The target is a CBM2 domain-containing protein from Micromonosporaceae.

Target sequence: MGAWSVDTPDVRGTYRVVQSFRDGFIGEILIKNTAGSDRAWTVRLDFPAGVGELRNQWLEGQPQPVFTQVDGEFVWRSTVDVRPGSTVSLRFQFGRVNAAPVPSVCTVNDAPCAFP

Starting binder: RLKIDKTYKSLSDIFQRLYEFAEKQGLGSSDIKLDMKVNEKGNLVAVFSIKNLAKLFFVFDEKEKIWELFRIIFN

Modelled complex:
């Protein structure tokens, strides 16, 4: 009985807080493509009540994604596919009012984000 | 006095530096706005606006993977 695989997503995200300020924070979802071909991505992100408003959002050193809100969730869609083995750093700046900066929803292509 | 390096590896590093300056002026991270553009050569440009104080312009060097400051406008 040899080894067997556990399904892992081809495109996966890791969430972390990059910087904390007195009145807000910058978070990151690091998106990695482990597939053998280019991949587009969609990020869904939400927080519990009490995290402040989204102030700024960007991809580090990459063309901007398309941003929208759907039923209160923050949604980003890629405009440039991610090459095999490559990563893209999605960053966002929120206010902070009465909540820890821990997402209630974090997915990349419907796969849950990892938390370090 | 705004002390800022010529180059940075990430926009978040720039945010941190500008936040330190803004805080000394009685402002907060909510007073720093980022606008992303593409210039006529196709290079990424990031424009940071600190409310009522300054705008700072950075261009991304694709070869070196760094952001380089090329203009500051003080209010």

Every structure and outcome here reflects a computer prediction of the interface rather than an experiment.

How does the starting binder respond to Ser10→Asp + Leu34→Phe? It comes out behind in the prediction, so the start remains the current lead. Asp10, in a loop, forms a salt bridge with target Arg91 but sits near the like charge of target Glu60. On the first strand, Phe34 still meets target Trp58, yet both it and binder Ile32 lose their backbone hydrogen bonds to target Asn56. The bulkier ring may displace the strand, though either replacement could be responsible.

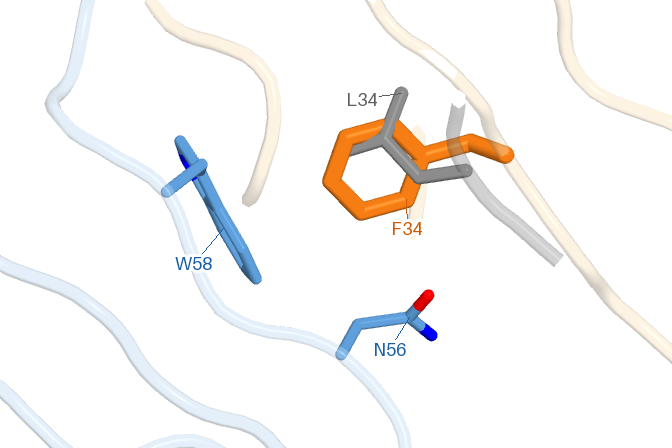
Leu34→Phe beside target Asn56 and Trp58, with the old side chain in gray, the new one in orange and target residues in blue. Only one of the repeated predictions is pictured each time, with dashes for its possible hydrogen bonds; the text counts only contacts that most of the models share.

What about Glu23→Phe + Leu34→Glu? This pair is predicted to bind far worse and is dropped. In the current lead, Glu23 on the first helix forms a salt bridge with target Arg22, and Leu34 rests against target Trp58. The variant cannot be placed reliably, so its contacts are unknown. Burying a charge against tryptophan could be costly, as could giving up the salt bridge.

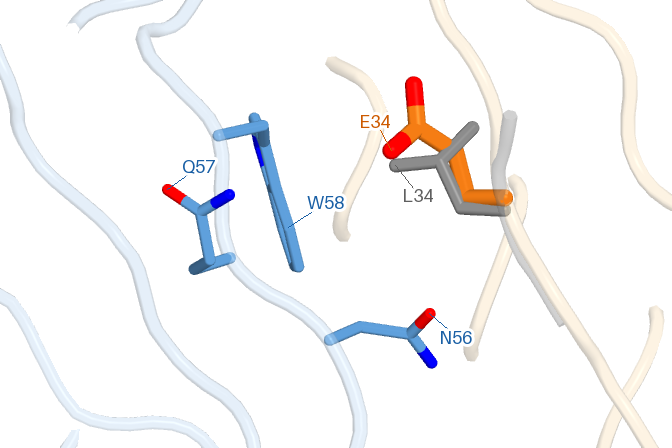
Leu34→Glu with target Asn56, Gln57 and Trp58.

Where does Phe15→Tyr + Glu62→Asp leave the design? Far behind in the prediction, and the current lead stands. Phe15, on the first helix, nestles among target Ile26, Asn56, Trp58 and Gln93. Tyrosine hydrogen-bonds to that glutamine and reaches target Phe21 but leaves Asn56 and Trp58, suggesting that its hydroxyl suits this largely nonpolar patch poorly. Binder loop residue 62 loses only a glancing contact with target Gly61, although its effect is not isolated.

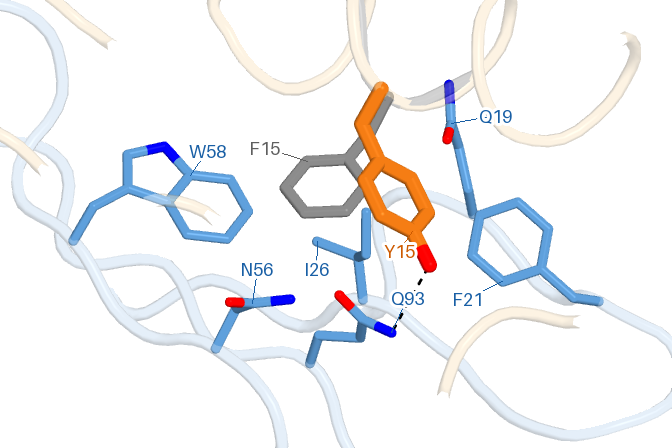
Phe15→Tyr among target Phe21, Ile26, Asn56, Trp58 and Gln93.

What does Ser30→Lys do on its own? It is predicted to bind better and becomes the current lead. This loop residue lies against target Arg55 both before and after, so the contacts do not explain the gain. A longer side chain may cover more surface while holding its charge away from the arginine.

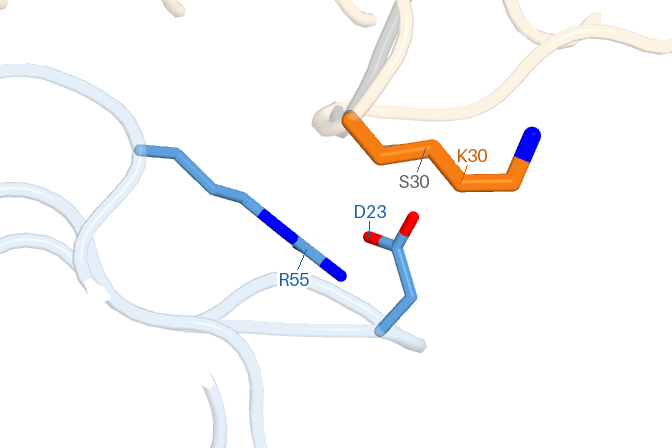
Ser30→Lys near target Asp23 and Arg55.

With Lys30 in place, how does Gln16→Leu + Gln25→Asn fare? It outperforms the current lead in silico, and both replacements in the first helix are carried forward. Gln16 touches target Gln19, while Leu16 also reaches target Phe21, a natural partner for a nonpolar side chain. Binder Ser29 gives up its own contact with that ring. Residue 25 has no lasting contact in either form, making leucine the likelier, though unproven, contributor.

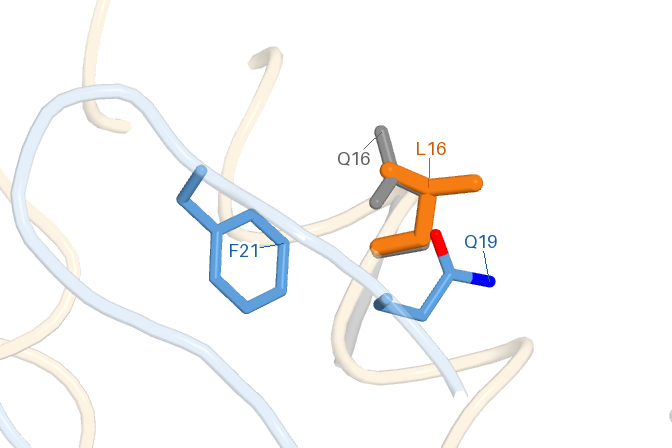
Gln16→Leu beside target Gln19 and Phe21.

What follows from Phe15→Asn + Glu62→Asp? The step is predicted to be very harmful and is discarded. In the current lead, Phe15 lies against target Phe21, Ile26 and Gln93. Asparagine keeps the isoleucine contact and hydrogen-bonds to the glutamine but no longer reaches Phe21, while binder residue 62 still grazes target Gly61. A polar bond seems a poor substitute for the ring's broad surface.

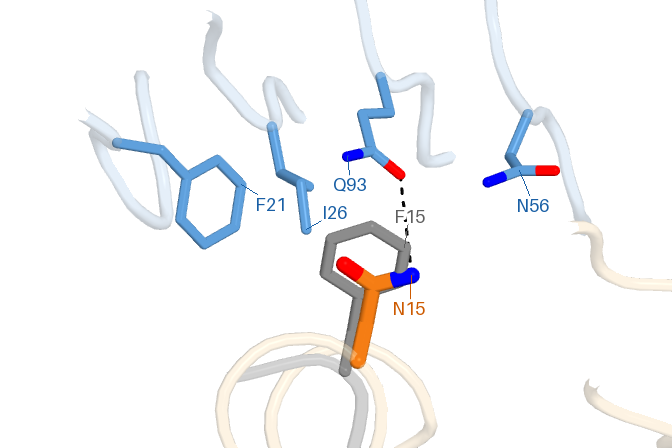
Phe15→Asn with target Phe21, Ile26, Asn56 and Gln93.

How does Leu11→Asn + Ser29→Thr compare? It underperforms in silico, and neither replacement stays. On the first helix, Asn11 retains the contact with target Trp58 and the backbone hydrogen bond to target Glu60, but lacks leucine's packing against that glutamate. In the loop, Thr29 keeps serine's bonds and adds contacts with target Phe21, Asp23 and Gln93. A polar amide beside the tryptophan may outweigh those additions, or the branched threonine may strain the loop.

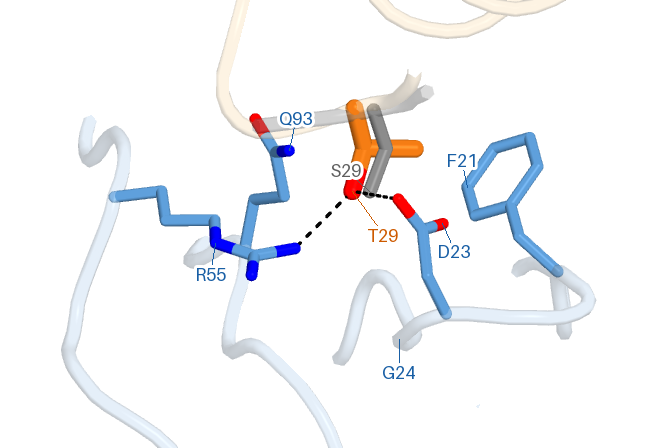
Ser29→Thr among target Phe21, Asp23, Arg55 and Gln93.

What happens with Leu16→Tyr + Tyr19→Glu, both on the first helix? The design is predicted to bind worse and is set aside. Tyr16 touches target Gln19 but loses leucine's contact with target Phe21. Glu19 still meets that phenylalanine, yet lacks the hydrogen bond Tyr19 makes to the backbone of target Arg22. Either loss could matter, and a charged glutamate cannot donate a hydrogen bond as tyrosine can.

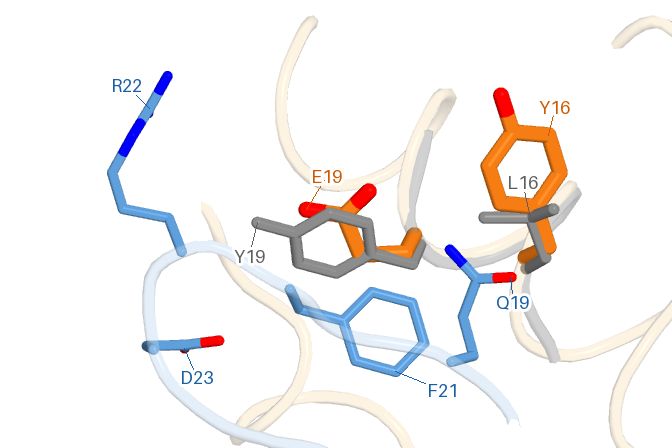
Leu16→Tyr + Tyr19→Glu with target Gln19, Phe21, Arg22 and Asp23.

What is the effect of Glu23→Arg + Trp67→Val? The prediction is about level, so the current lead is retained. Arg23 exchanges the salt bridge with target Arg22 for a close approach of like charges. On the fourth strand, Val67 gives up tryptophan's faint contact with target Glu60 and Gly61. Tolerance of the charge reversal suggests that the salt bridge contributes little, perhaps because water screens it.

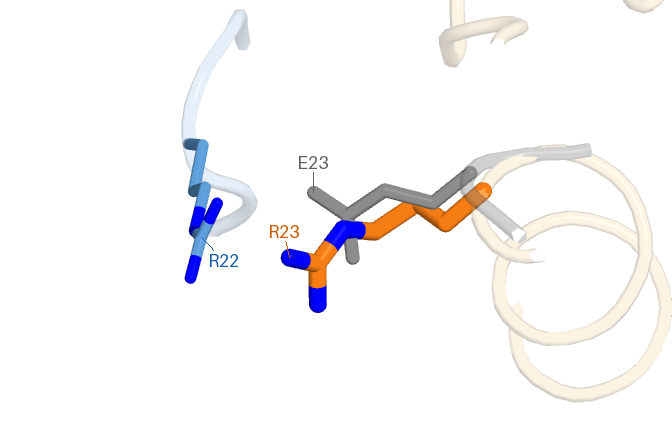
Glu23→Arg beside target Arg22.

And Phe15→Leu + Phe60→Met? The pair is predicted to be harmless, but offers no clear gain and is not adopted. Leu15 keeps target Ile26 and meets target Trp58 in place of Phe21 and Gln93. On the third strand, Met60 only brushes target Gly61, where phenylalanine sits snugly. Set beside the tyrosine and asparagine variants, this suggests that nonpolar character matters more than aromaticity at binder position 15.

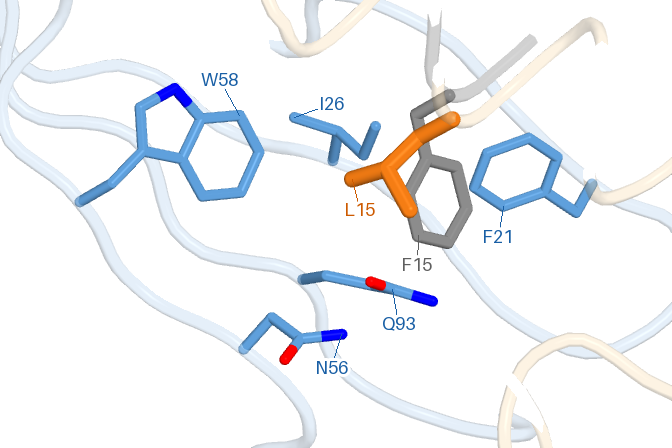
Phe15→Leu among target Phe21, Ile26, Trp58 and Gln93.

How does the helix take Phe15→Asn + Leu16→Glu? The design comes out far behind in the prediction and goes no further. Of phenylalanine's partners, Asn15 retains only target Ile26. Glu16 gains a hydrogen bond to target Gln19 but leaves target Phe21. Both binder positions thus turn polar and withdraw from the same aromatic ring, a plausible reason for the decline.

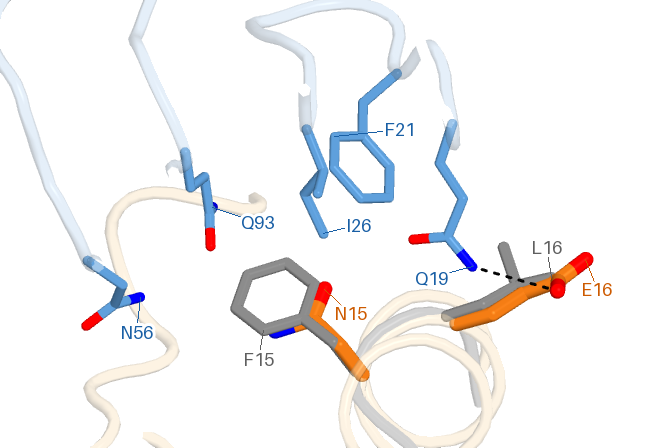
Phe15→Asn + Leu16→Glu with target Gln19, Phe21, Ile26 and Gln93.

What comes of Phe57→Tyr + Phe58→Leu on the third strand? This step comes out ahead in the prediction and supplies the new current lead. Neither position has a persistent contact with the target, before or after. Elsewhere, binder Trp67 gains a hydrogen bond to target Glu60 as binder Ser12 loses its bonds to that residue. The contacts offer no direct explanation, though a shift in the binder's own packing is possible.

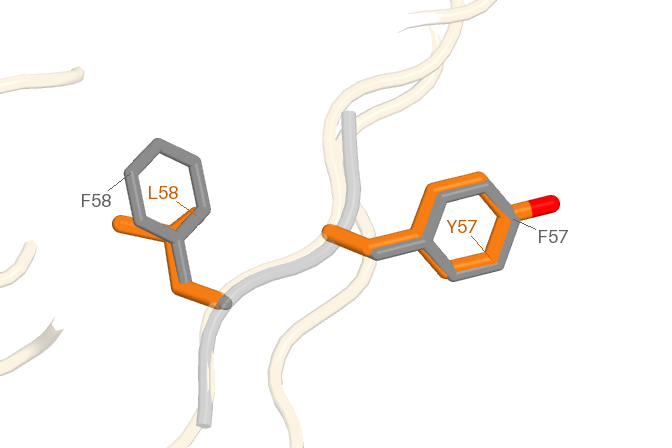
Phe57→Tyr + Phe58→Leu, with no target residue near enough to be drawn.

How does Glu23→Tyr + Leu34→Gln turn out? It underperforms heavily in silico and is rejected. Tyr23 leans on target Arg22 instead of forming a salt bridge. Gln34 preserves leucine's backbone bond to target Asn56 and its packing with target Asn56 and Trp58, so the contacts alone say little. Since the design with Arg23 tolerates losing the salt bridge, suspicion falls on the polar amide beside the tryptophan, although an aromatic residue at binder position 23 could also be at fault.

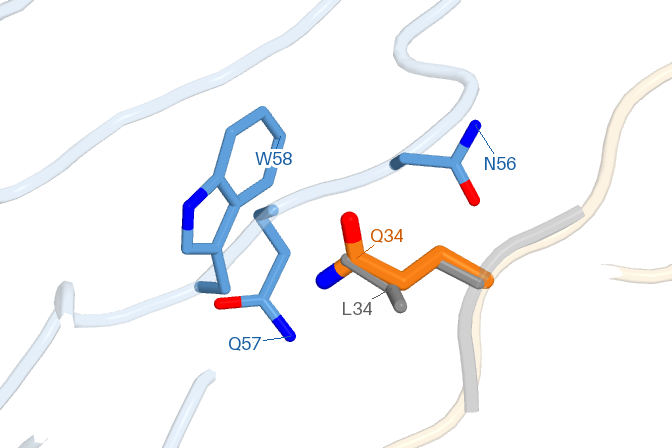
Leu34→Gln beside target Asn56, Gln57 and Trp58.

What does Phe60→Gln + Glu62→Gln bring? It is predicted to be harmful, leaving the current lead in place. Binder Phe60 lies against target Gly61, whereas glutamine hardly reaches it, and binder residue 62 remains marginal. Glycine leaves the backbone exposed for a flat ring to cover, so losing that cover may be the cost. Methionine also loosens this contact without an evident penalty, which hints that polarity matters too.

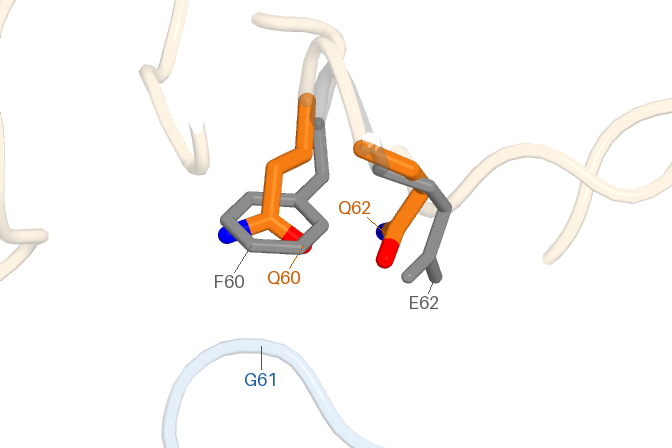
The binder's Phe60→Gln + Glu62→Gln near target Gly61.

Where does Tyr19→Val + Ile32→Ala land? It is predicted to bind far worse and is not kept. Val19 still touches target Phe21 but has no hydroxyl to bond with the backbone of target Arg22. On the first strand, Ala32 maintains the backbone bond to target Asn56. Both replacements remove bulk, so looser packing within the binder may add to the lost hydrogen bond.

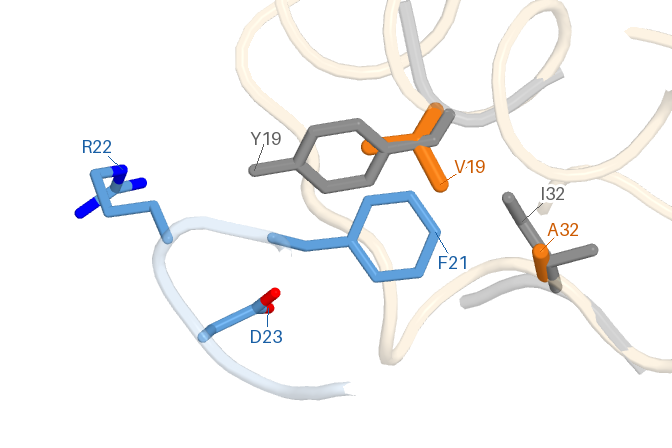
Tyr19→Val + Ile32→Ala with target Phe21, Arg22 and Asp23.

What is the result of Leu11→Phe + Tyr19→His? The pair falls far behind in the prediction, and the current lead holds. Phe11 stays on target Trp58 and keeps its backbone bond to target Glu60 but, like Asn11, stops packing against the glutamate. His19 remains on target Phe21 and bonds to target Asp23 instead of the Arg22 backbone. Binder Ser29 and Trp67 also lose bonds to target Gln93 and Glu60, respectively, suggesting a wider disturbance of the fit.

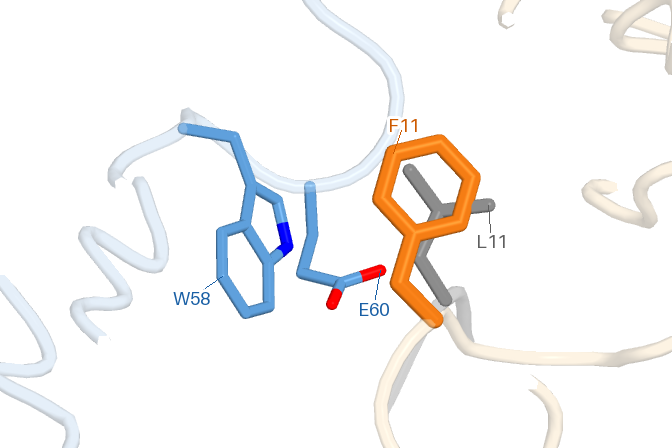
Leu11→Phe beside target Trp58 and Glu60.

How does Lys30→Trp + Leu44→Asn perform? It roughly ties with the current lead in silico and is not taken up. Lys30 touches target Arg55, while Trp30 also spreads over target Glu53 and Gly95 and adds a backbone bond to the arginine, which loses its bond to binder Ser29. On the second strand, Asn44 only skims target Gly61 and Gln62, where leucine makes firm contact. A gain and a loss may cancel, or both replacements may matter little.

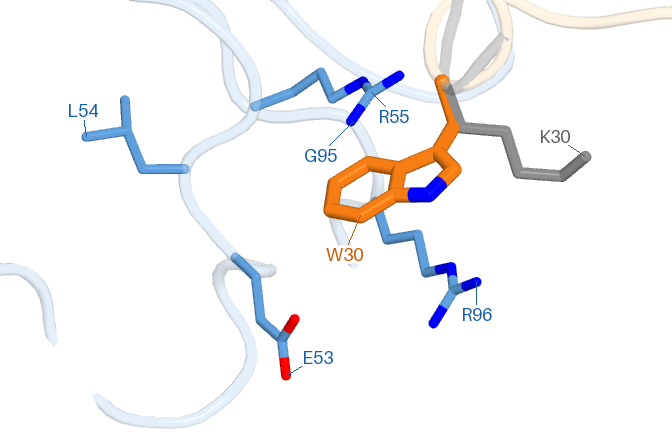
Lys30→Trp with target Glu53, Arg55 and Gly95.

The best design overall carries Gln16→Leu + Gln25→Asn + Ser30→Lys + Phe57→Tyr + Phe58→Leu. It is predicted to bind far better than the start, with a confidently modelled interface.

Final binder: RLKIDKTYKSLSDIFLRLYEFAEKNGLGSKDIKLDMKVNEKGNLVAVFSIKNLAKLYLVFDEKEKIWELFRIIFN

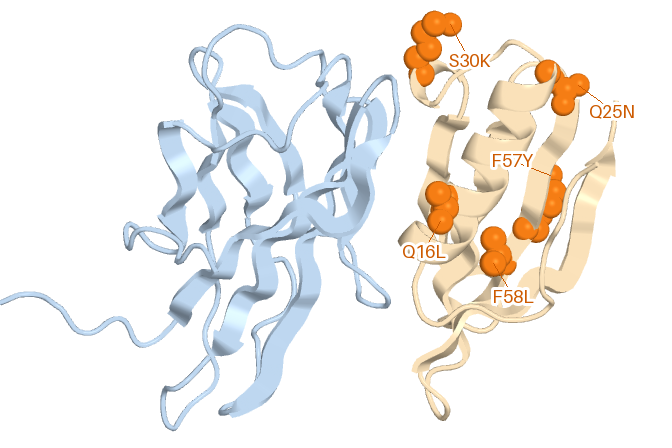
The whole final complex, with the target in pale blue, the binder in pale orange and side chains that differ from the start as orange spheres.

The predictions favor a binder that covers target Phe21, Ile26 and Trp58 with well-fitted nonpolar side chains. On the binder's helix, that means leucine at 11, phenylalanine or perhaps leucine at 15, and tyrosine at 19, which combines ring packing with a bond to the backbone of target Arg22. Leucine is also favored at 16, though it is not among the final design's steady contacts. On the strands, binder residues 32 and 34 bond through their backbones to target Asn56, Leu34 covers target Trp58, and Leu44 and Phe60 meet the target loop around Gly61.

Around this core, the favored design has Ser12 bonding to target Gln19 and Arg91, Ser29 to target Asp23, Arg55 and Gln93, and Trp67 to target Glu60. Lysine is preferred to serine at binder position 30, while the charge at 23 appears negotiable. Because most replacements come in pairs, individual blame is inferred, but the predictions argue against polar side chains at binder positions 11, 15, 34 and 60, phenylalanine at 11 or 34, and replacing Tyr19. They generally favor preserving nonpolar fit over trading it for a new hydrogen bond.